# A nanobody against a Gracilimonas VapC toxin

A single tryptophan sat in the site, on a helix, with leucines and a phenylalanine nearby and acidic side chains farther out. It belonged to our target, a VapC family toxin from a type II toxin-antitoxin system of Gracilimonas, and our binder was a nanobody. Every structure and every effect on binding described here was computed, and none was measured.

The target sequence, possibly one domain of the protein: MTGDLKVIDASLALKWAVNEEHSEEALSLLDELDVFICPEVFYLEIDAVLTKRVRIRELEAQEAKEIKNNFRALPCKLISHSQIDEIAFDLSTSFNISYFDALYLSTALKFNTVVQTADVRFFNALQNTEYKNHIEKLQGV

The starting nanobody: QVQLVETGGGLVQPGGSLRLSCTASGFTLPIFAMTWYRQAPGKQRELVAVIYVVGGSTNYTDSVRGRFTISRDNTKNMVYLQMNSLKPEDTAVYYCNVNGSSSWGQGTQVTVSS

Co-folded model of the target and the binder:
Amino acid sequence: MTGDLKVIDASLALKWAVNEEHSEEALSLLDELDVFICPEVFYLEIDAVLTKRVRIRELEAQEAKEIKNNFRALPCKLISHSQIDEIAFDLSTSFNISYFDALYLSTALKFNTVVQTADVRFFNALQNTEYKNHIEKLQGV
Amino acid sequence: QVQLVETGGGLVQPGGSLRLSCTASGFTLPIFAMTWYRQAPGKQRELVAVIYVVGGSTNYTDSVRGRFTISRDNTKNMVYLQMNSLKPEDTAVYYCNVNGSSSWGQGTQVTVSS
């Protein structure tokens, strides 16, 4: 059961809440999942995007708060930062991926599963590494 | 427990109109989007239309764009599909869904035939 759970990164999950390119594909993925795994950075990234969209007037503050609460209500197996931070640091200093991306990869490694991402740069960065089978790109991206 | 009830289907001539309704109850997850899908005999279920709860934006599959309109009742967990200019290729069982979940109702049959 736990081995079937996937790590979802913020790039993909944000497409559930806003109508943007590939949101249809992202919603189809949600249909396939009962519960997903995420590190604590998942919520930090979502909130950072939501608050920025309010500051640049793309989203009303009350709408952003509603989206934030909806994400908090999803069934996520939340992985504490301390469980993955050292592995993530080593990955980010060894490969050309950001520390935030490394936190998702570290979570996938810990649970022997994959990151589902809409971030093409993150996906491409791993294709010539031993980690290529721990990341999957959202269909259509 | 999640329950989805679709109504409003029927037999209609090409060029006609139908309005489908769906009620959703028993869900425990927040609703991001409500959708209509359809499934013709021998085919896979396909997305028809989606409406996003926050902001109310919509999207449609190309074959229905301009002919179908998805809407929802803001005070209830109800979603509607207004189908105009119906064509024989629109014949299918229509299903509503919440968040693309694995829970489905019985659907409502739409048949477009001369």

Numbering runs sequentially along each chain and follows no antibody scheme. In the starting model, the nanobody's CDR1 lay against the target's tryptophan, W16, and the helix bearing N70. CDR2 reached the target's V18 and N19, and CDR3 met its D31. A script chose the mutations and made each on the best design so far, which we will call the parent.

## L29→F

We began in CDR1 with L29→F, and predicted affinity fell. The binder's leucine had rested against the target's P75. Phenylalanine is also hydrophobic, but its broad, rigid ring may have fitted that spot less easily. The variant could not be placed on the target with confidence, so we have no new contacts to test that idea against.

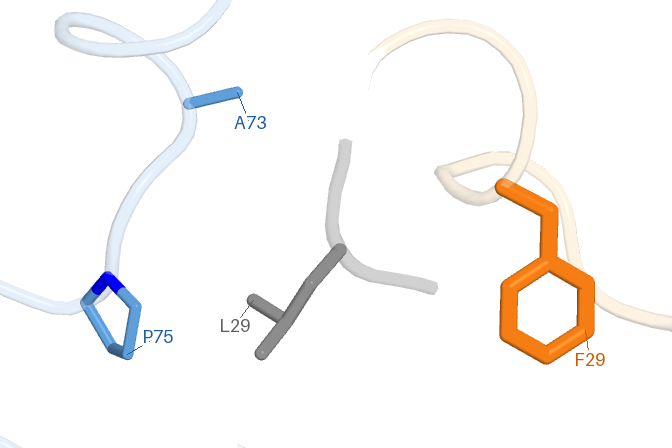
L29→F overlaid on the parent's pose near A73 and P75, with the old side chain in gray, the new one in orange and target residues in blue. Dashes in these pictures mark polar contacts in a single prediction; the discussion ignores those that don't recur across predictions.

## S57→Q

In CDR2, S57→Q left predicted affinity essentially unchanged. The serine had touched the target's N19 and hydrogen-bonded to it. Glutamine stayed against the same residue and made its hydrogen bond to the backbone. One polar contact had apparently been exchanged for another of similar worth, and the parent stayed as it was.

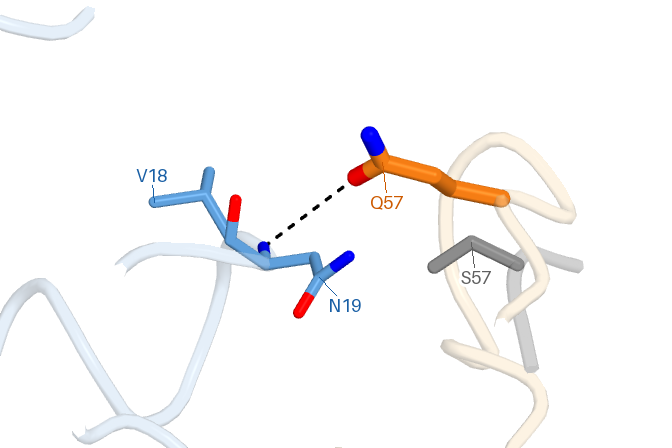
S57→Q beside the target's V18 and N19.

## S57→E

With S57→E, predicted affinity again held about level. Glutamate, like serine, lay against the target's N19 and hydrogen-bonded to it, while elsewhere the binder's N99 settled against the target's L30. Position 57 seemed to tolerate extra length and even a negative charge, perhaps because each side chain could still pair with N19. Serine was retained.

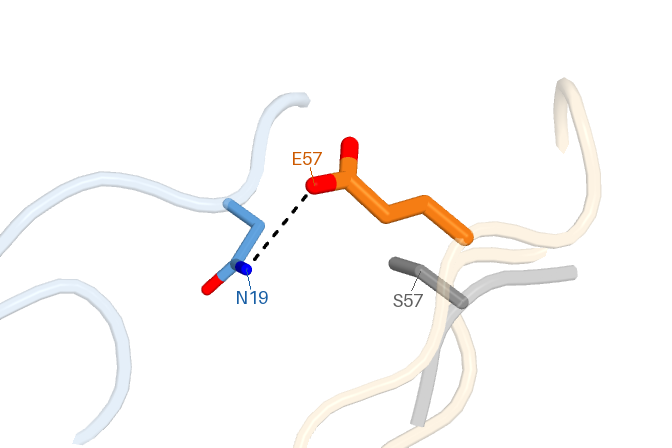
S57→E with the target's N19.

## P30→S

Back in CDR1, P30→S was predicted to destabilize the complex severely. The binder's proline had sat against N70 and A73 on a target helix, and the serine variant had no reliable docked position. Proline offers a compact nonpolar surface and also restricts its own backbone. Serine gives up both, so the cost may have come from lost packing, a looser loop, or the two together.

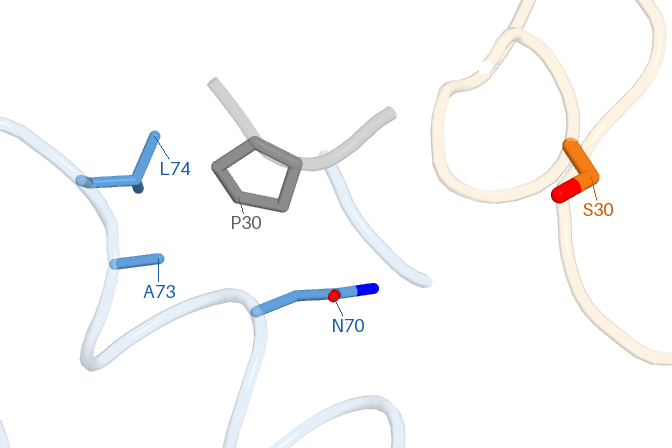
P30→S overlaid on the parent's pose, with the target's N70, A73 and L74.

## Y52→N

Predicted affinity dropped with Y52→N in CDR2. The tyrosine had spanned the target's V18, N19 and L27, reaching from a loop across to a helix. Asparagine can form hydrogen bonds, but it is short and has no ring, so it probably left that partly hydrophobic surface uncovered. Its actual contacts were unknown, since the modelled complex was too uncertain to read.

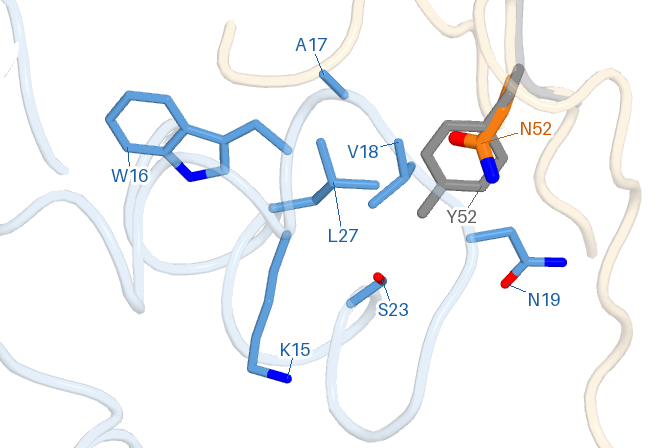
Y52→N overlaid on the parent's pose, among target residues including V18, N19 and L27.

## P30→R

P30→R was predicted to destabilize the complex. Arginine put a long, charged chain where the binder's proline had fitted against the target's N70 and A73. The target's acidic E66 was in the neighborhood, but without a trustworthy pose we had no evidence of a salt bridge. As with serine, losing the ring was a plausible cause.

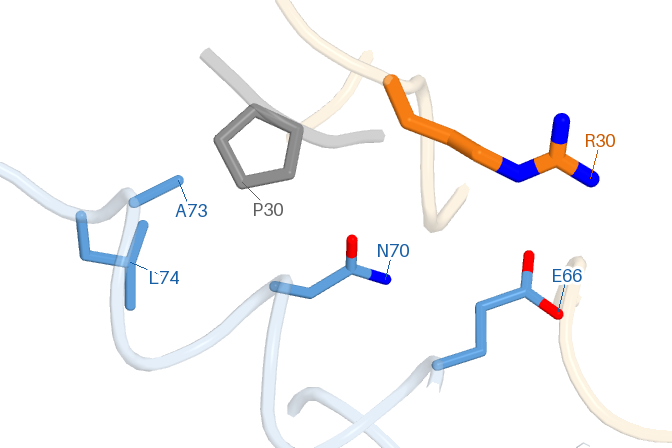
P30→R overlaid on the parent's pose, near the target's E66, N70, A73 and L74.

## P30→K

Lysine came next, and P30→K also lowered predicted affinity. The model gave no dependable replacement for proline's contacts with the target's N70 and A73. Lysine's hydrocarbon stem can lie along a surface, but it is flexible and cannot brace a backbone as proline does. We carried on with the proline.

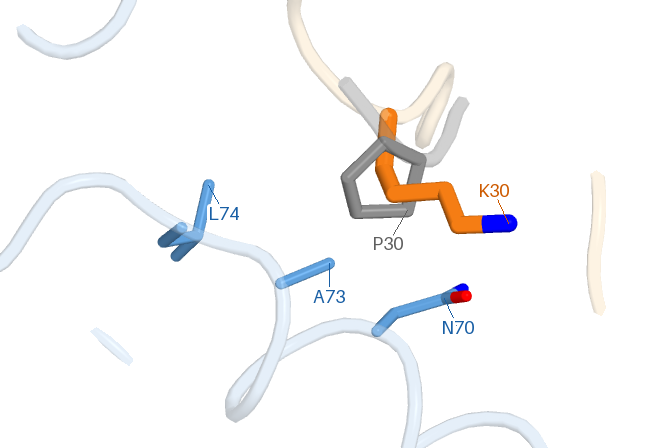
P30→K alongside the target's N70, A73 and L74.

## F32→R

F32→R, also in CDR1, brought a fall in predicted affinity. Consider where this phenylalanine had been: against the target's W16 and A17 on one helix, and N70, F71 and L74 on or just beyond another. That is a largely nonpolar pocket, with no acidic side chain among those residues. Arginine would probably have paid to bury its charge there, although the variant's placement remained unresolved.

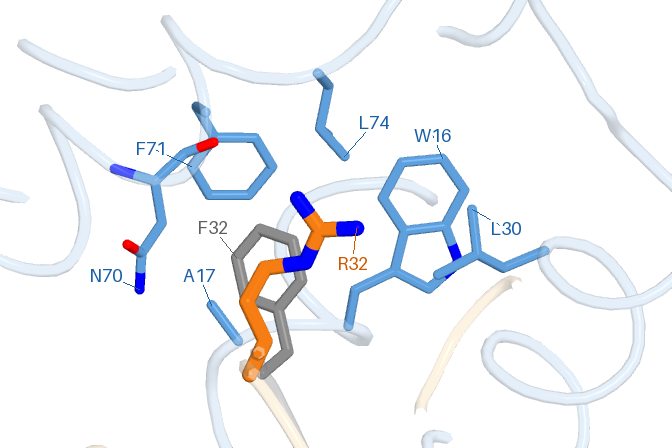
F32→R overlaid on the parent's pose, amid the target's W16, A17, L30, N70, F71 and L74.

## F32→A

Trimming the same side chain with F32→A was predicted to destabilize the complex, and no convincing binding geometry emerged. Alanine brings no charge, so buried charge could not be the whole story at this position. A methyl group most likely left empty the space that the ring had filled between the target's W16, F71 and L74.

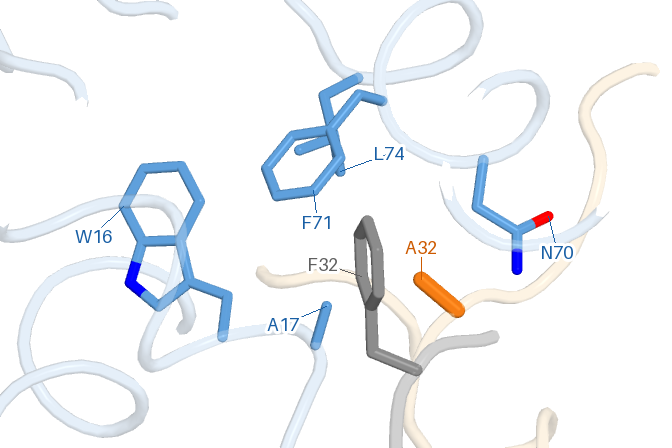
F32→A with the target's W16, A17, N70, F71 and L74.

## A33→E

One residue along, A33→E sent predicted affinity sharply down. The binder's alanine had presented its methyl group to the target's L27. Glutamate added bulk and charge against that leucine, on a helix that already carried the acidic E24 and D31. Crowding, burial of the charge or repulsion could each have contributed, and the model was too unsure of the complex to separate them.

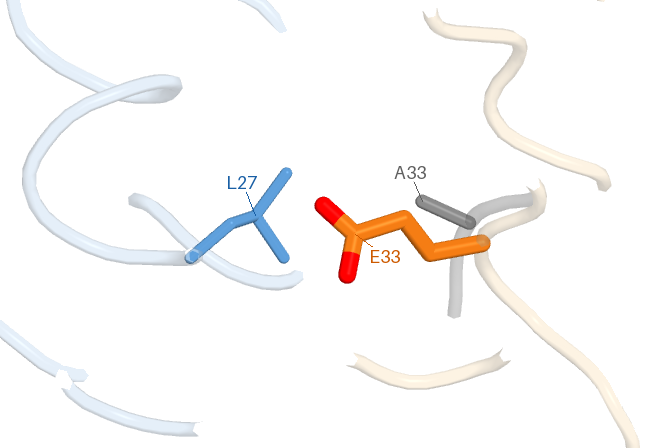
A33→E overlaid on the parent's pose, next to the target's L27.

## F32→S

For F32→S, predicted affinity declined. Serine is nearly as small as alanine and adds a hydroxyl that needs a partner. It seemed a poor substitute for a ring lying against the target's W16, F71 and L74, though this was again an inference from the parent, as the variant had no well-defined pose.

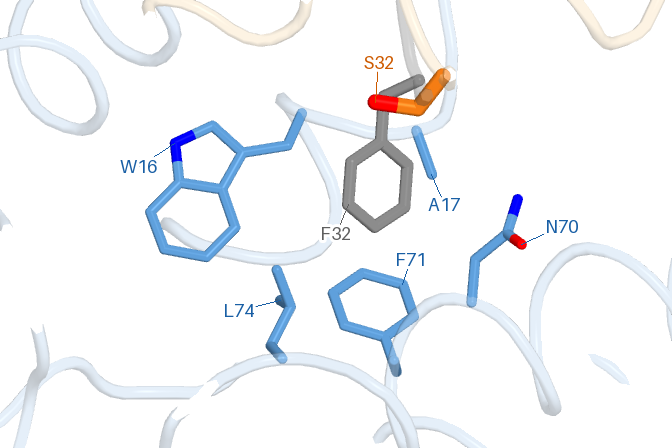
F32→S overlaid on the parent's pose, with the target's W16, A17, N70, F71 and L74.

## F32→Y

The conservative mutation F32→Y was predicted to destabilize the complex as well. Tyrosine keeps the ring and adds only a hydroxyl at its tip, yet the nanobody no longer docked convincingly. The pocket by the target's W16 and F71 may have had neither room nor a hydrogen-bond partner for that oxygen. Being aromatic was apparently not enough.

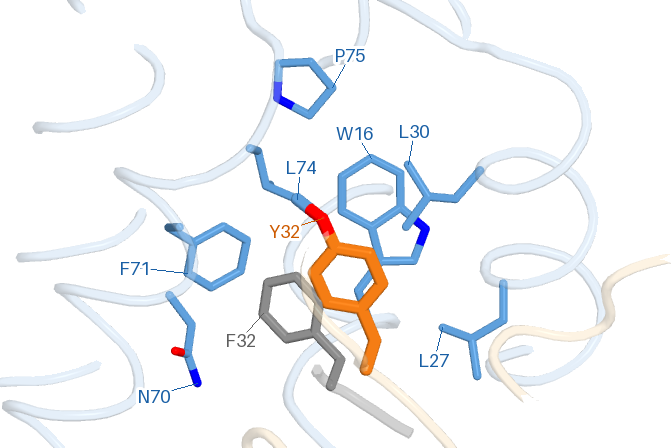
F32→Y surrounded by the target's W16, L27, L30, N70, F71, L74 and P75.

## F32→I

With F32→I, predicted affinity fell once more, and the arrangement of the complex was uncertain. Isoleucine is thoroughly hydrophobic, but it is shorter and branches close to the backbone, so it probably could not reproduce the flat ring's contact with the target's W16 and F71. Taken together, the variants here suggested a pocket selective for shape as well as chemistry. The starting design was still the parent.

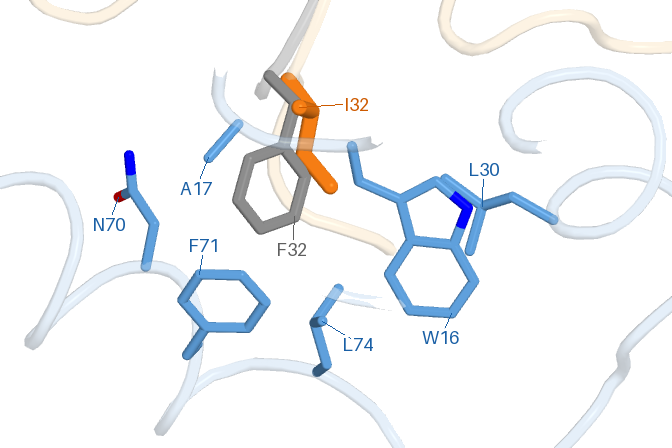
F32→I among the target's W16, A17, L30, N70, F71 and L74.

## N99→K

We then moved to CDR3, where N99→K raised predicted affinity. The asparagine had only grazed the target's L27 and L30. Lysine lay against L27 and formed a salt bridge with the target's D31, and the backbone of the binder's neighboring G100 picked up a hydrogen bond to that aspartate.

Notice how both parts of lysine found a use, with a hydrocarbon stem suited to the leucine and a positive tip suited to the acid. That match probably explained the gain, and this variant became the parent.

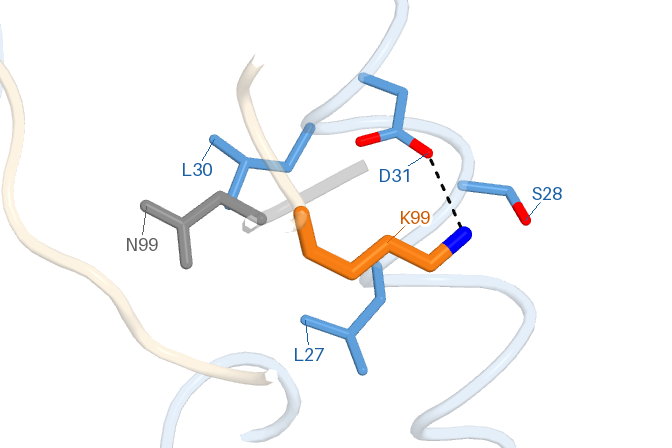
N99→K with the target's L27, S28, L30 and D31.

## P30→M

On the new parent, P30→M was predicted to destabilize the complex greatly. Here the binder's proline had been touching the target's L74 as well as N70 and A73, and with methionine no credible pose was found. Since polar, charged and now hydrophobic replacements had all scored below proline, its compact shape or its hold on the backbone seemed the likeliest common explanation. The contacts did not tell us why methionine and serine cost more than the basic residues.

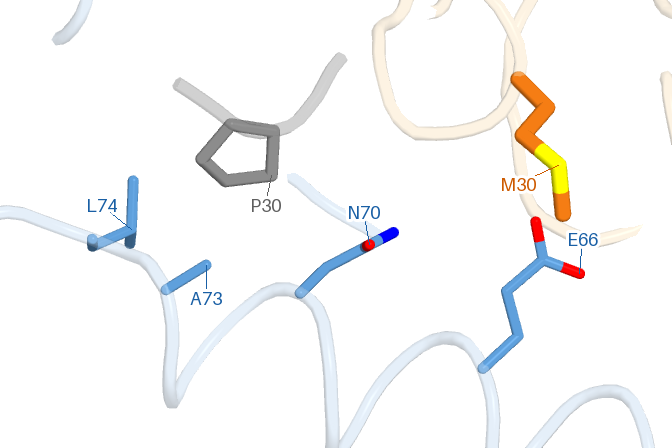
P30→M overlaid on the parent's pose, near the target's E66, N70, A73 and L74.

## Y52→W

Y52→W, in CDR2, was predicted to stabilize the complex. In the parent carrying K99, tyrosine had touched the target's N19 and L27. Tryptophan kept those contacts, extended over A17, V18 and S23, and hydrogen-bonded to the backbone of the target's W16. Nearby, the backbone of the binder's T58 regained a hydrogen bond to N19 seen in the starting model, and the binder's N59 formed one with the target's E24.

Read alongside the asparagine variant, this suggested a surface that rewarded a broad ring, with the indole NH offering a donor for the target's backbone. W52 joined K99 in the parent.

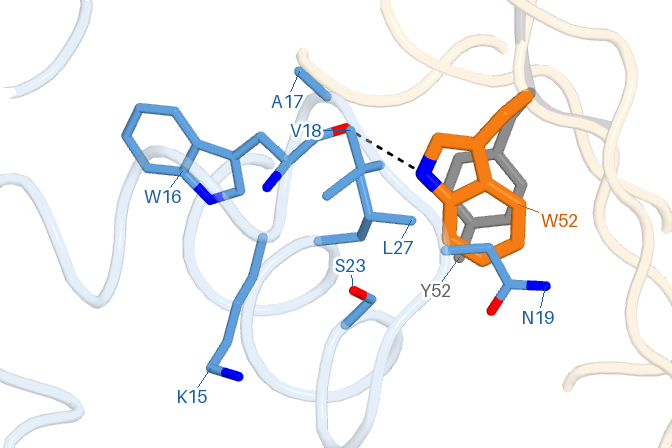
Y52→W against target residues including W16, A17, V18, N19, S23 and L27.

## G100→P

With G100→P in CDR3, predicted affinity rose substantially. Glycine's backbone had hydrogen-bonded to the target's D31. Proline lost that bond and instead rested against the target's L30, which the binder's K99 now contacted too. In CDR1, the binder's P30 lost touch with the target's L74, and F32 with the target's L30.

That exchange of contacts did not by itself explain so large a gain. Replacing the most flexible residue with the most constrained may have held CDR3 closer to its bound shape, while adding nonpolar surface beside a leucine. The mutation was kept.

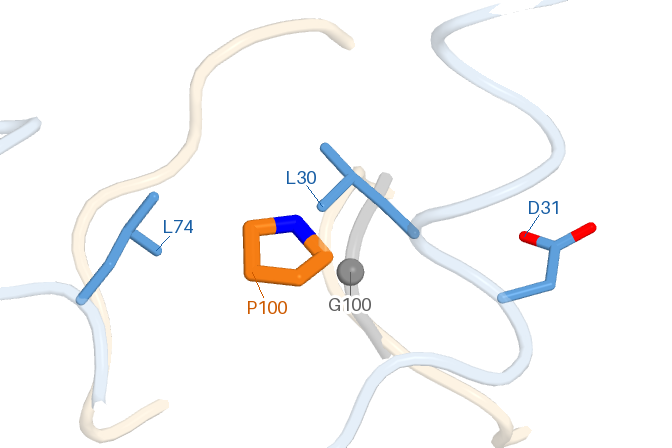
G100→P near the target's L30, D31 and L74.

## Y52→W/N99→K/G100→P

The best design overall carried Y52→W/N99→K/G100→P. Its predicted affinity was far above that of the starting nanobody, and its interface was modelled with confidence.

Its sequence: QVQLVETGGGLVQPGGSLRLSCTASGFTLPIFAMTWYRQAPGKQRELVAVIWVVGGSTNYTDSVRGRFTISRDNTKNMVYLQMNSLKPEDTAVYYCNVKPSSSWGQGTQVTVSS

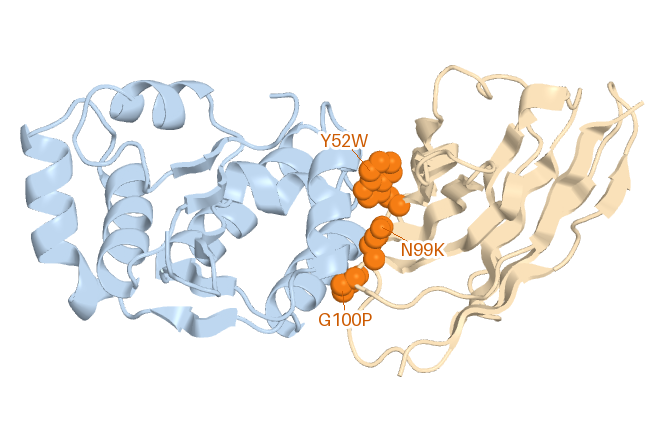
The whole final complex, with the target in pale blue, the binder in pale orange and the side chains that differ from the start as orange spheres.

So what did this target want from a binder? In CDR1, the predictions favored phenylalanine at 32, filling the pocket by the target's W16, F71 and L74, and proline at 30, against N70 and A73. They also preferred leucine at 29 and alanine at 33, though each faced only one alternative.

In CDR2, they favored a large aromatic with a hydrogen-bond donor at 52, spanning the target's surface from W16 to L27. Position 57 accepted each polar partner offered to the target's N19. The binder's V54 and framework L47 also contacted the target but were never varied. In CDR3, the predictions favored lysine at 99, lying along the target's L27 and L30 and pairing with D31, followed by a rigid, nonpolar proline at 100.

The changes to avoid, on these predictions, were above all replacing the proline at 30 or putting an acid at 33, followed by any departure from phenylalanine at 32, a bulky ring at 29, or a small polar side chain at 52.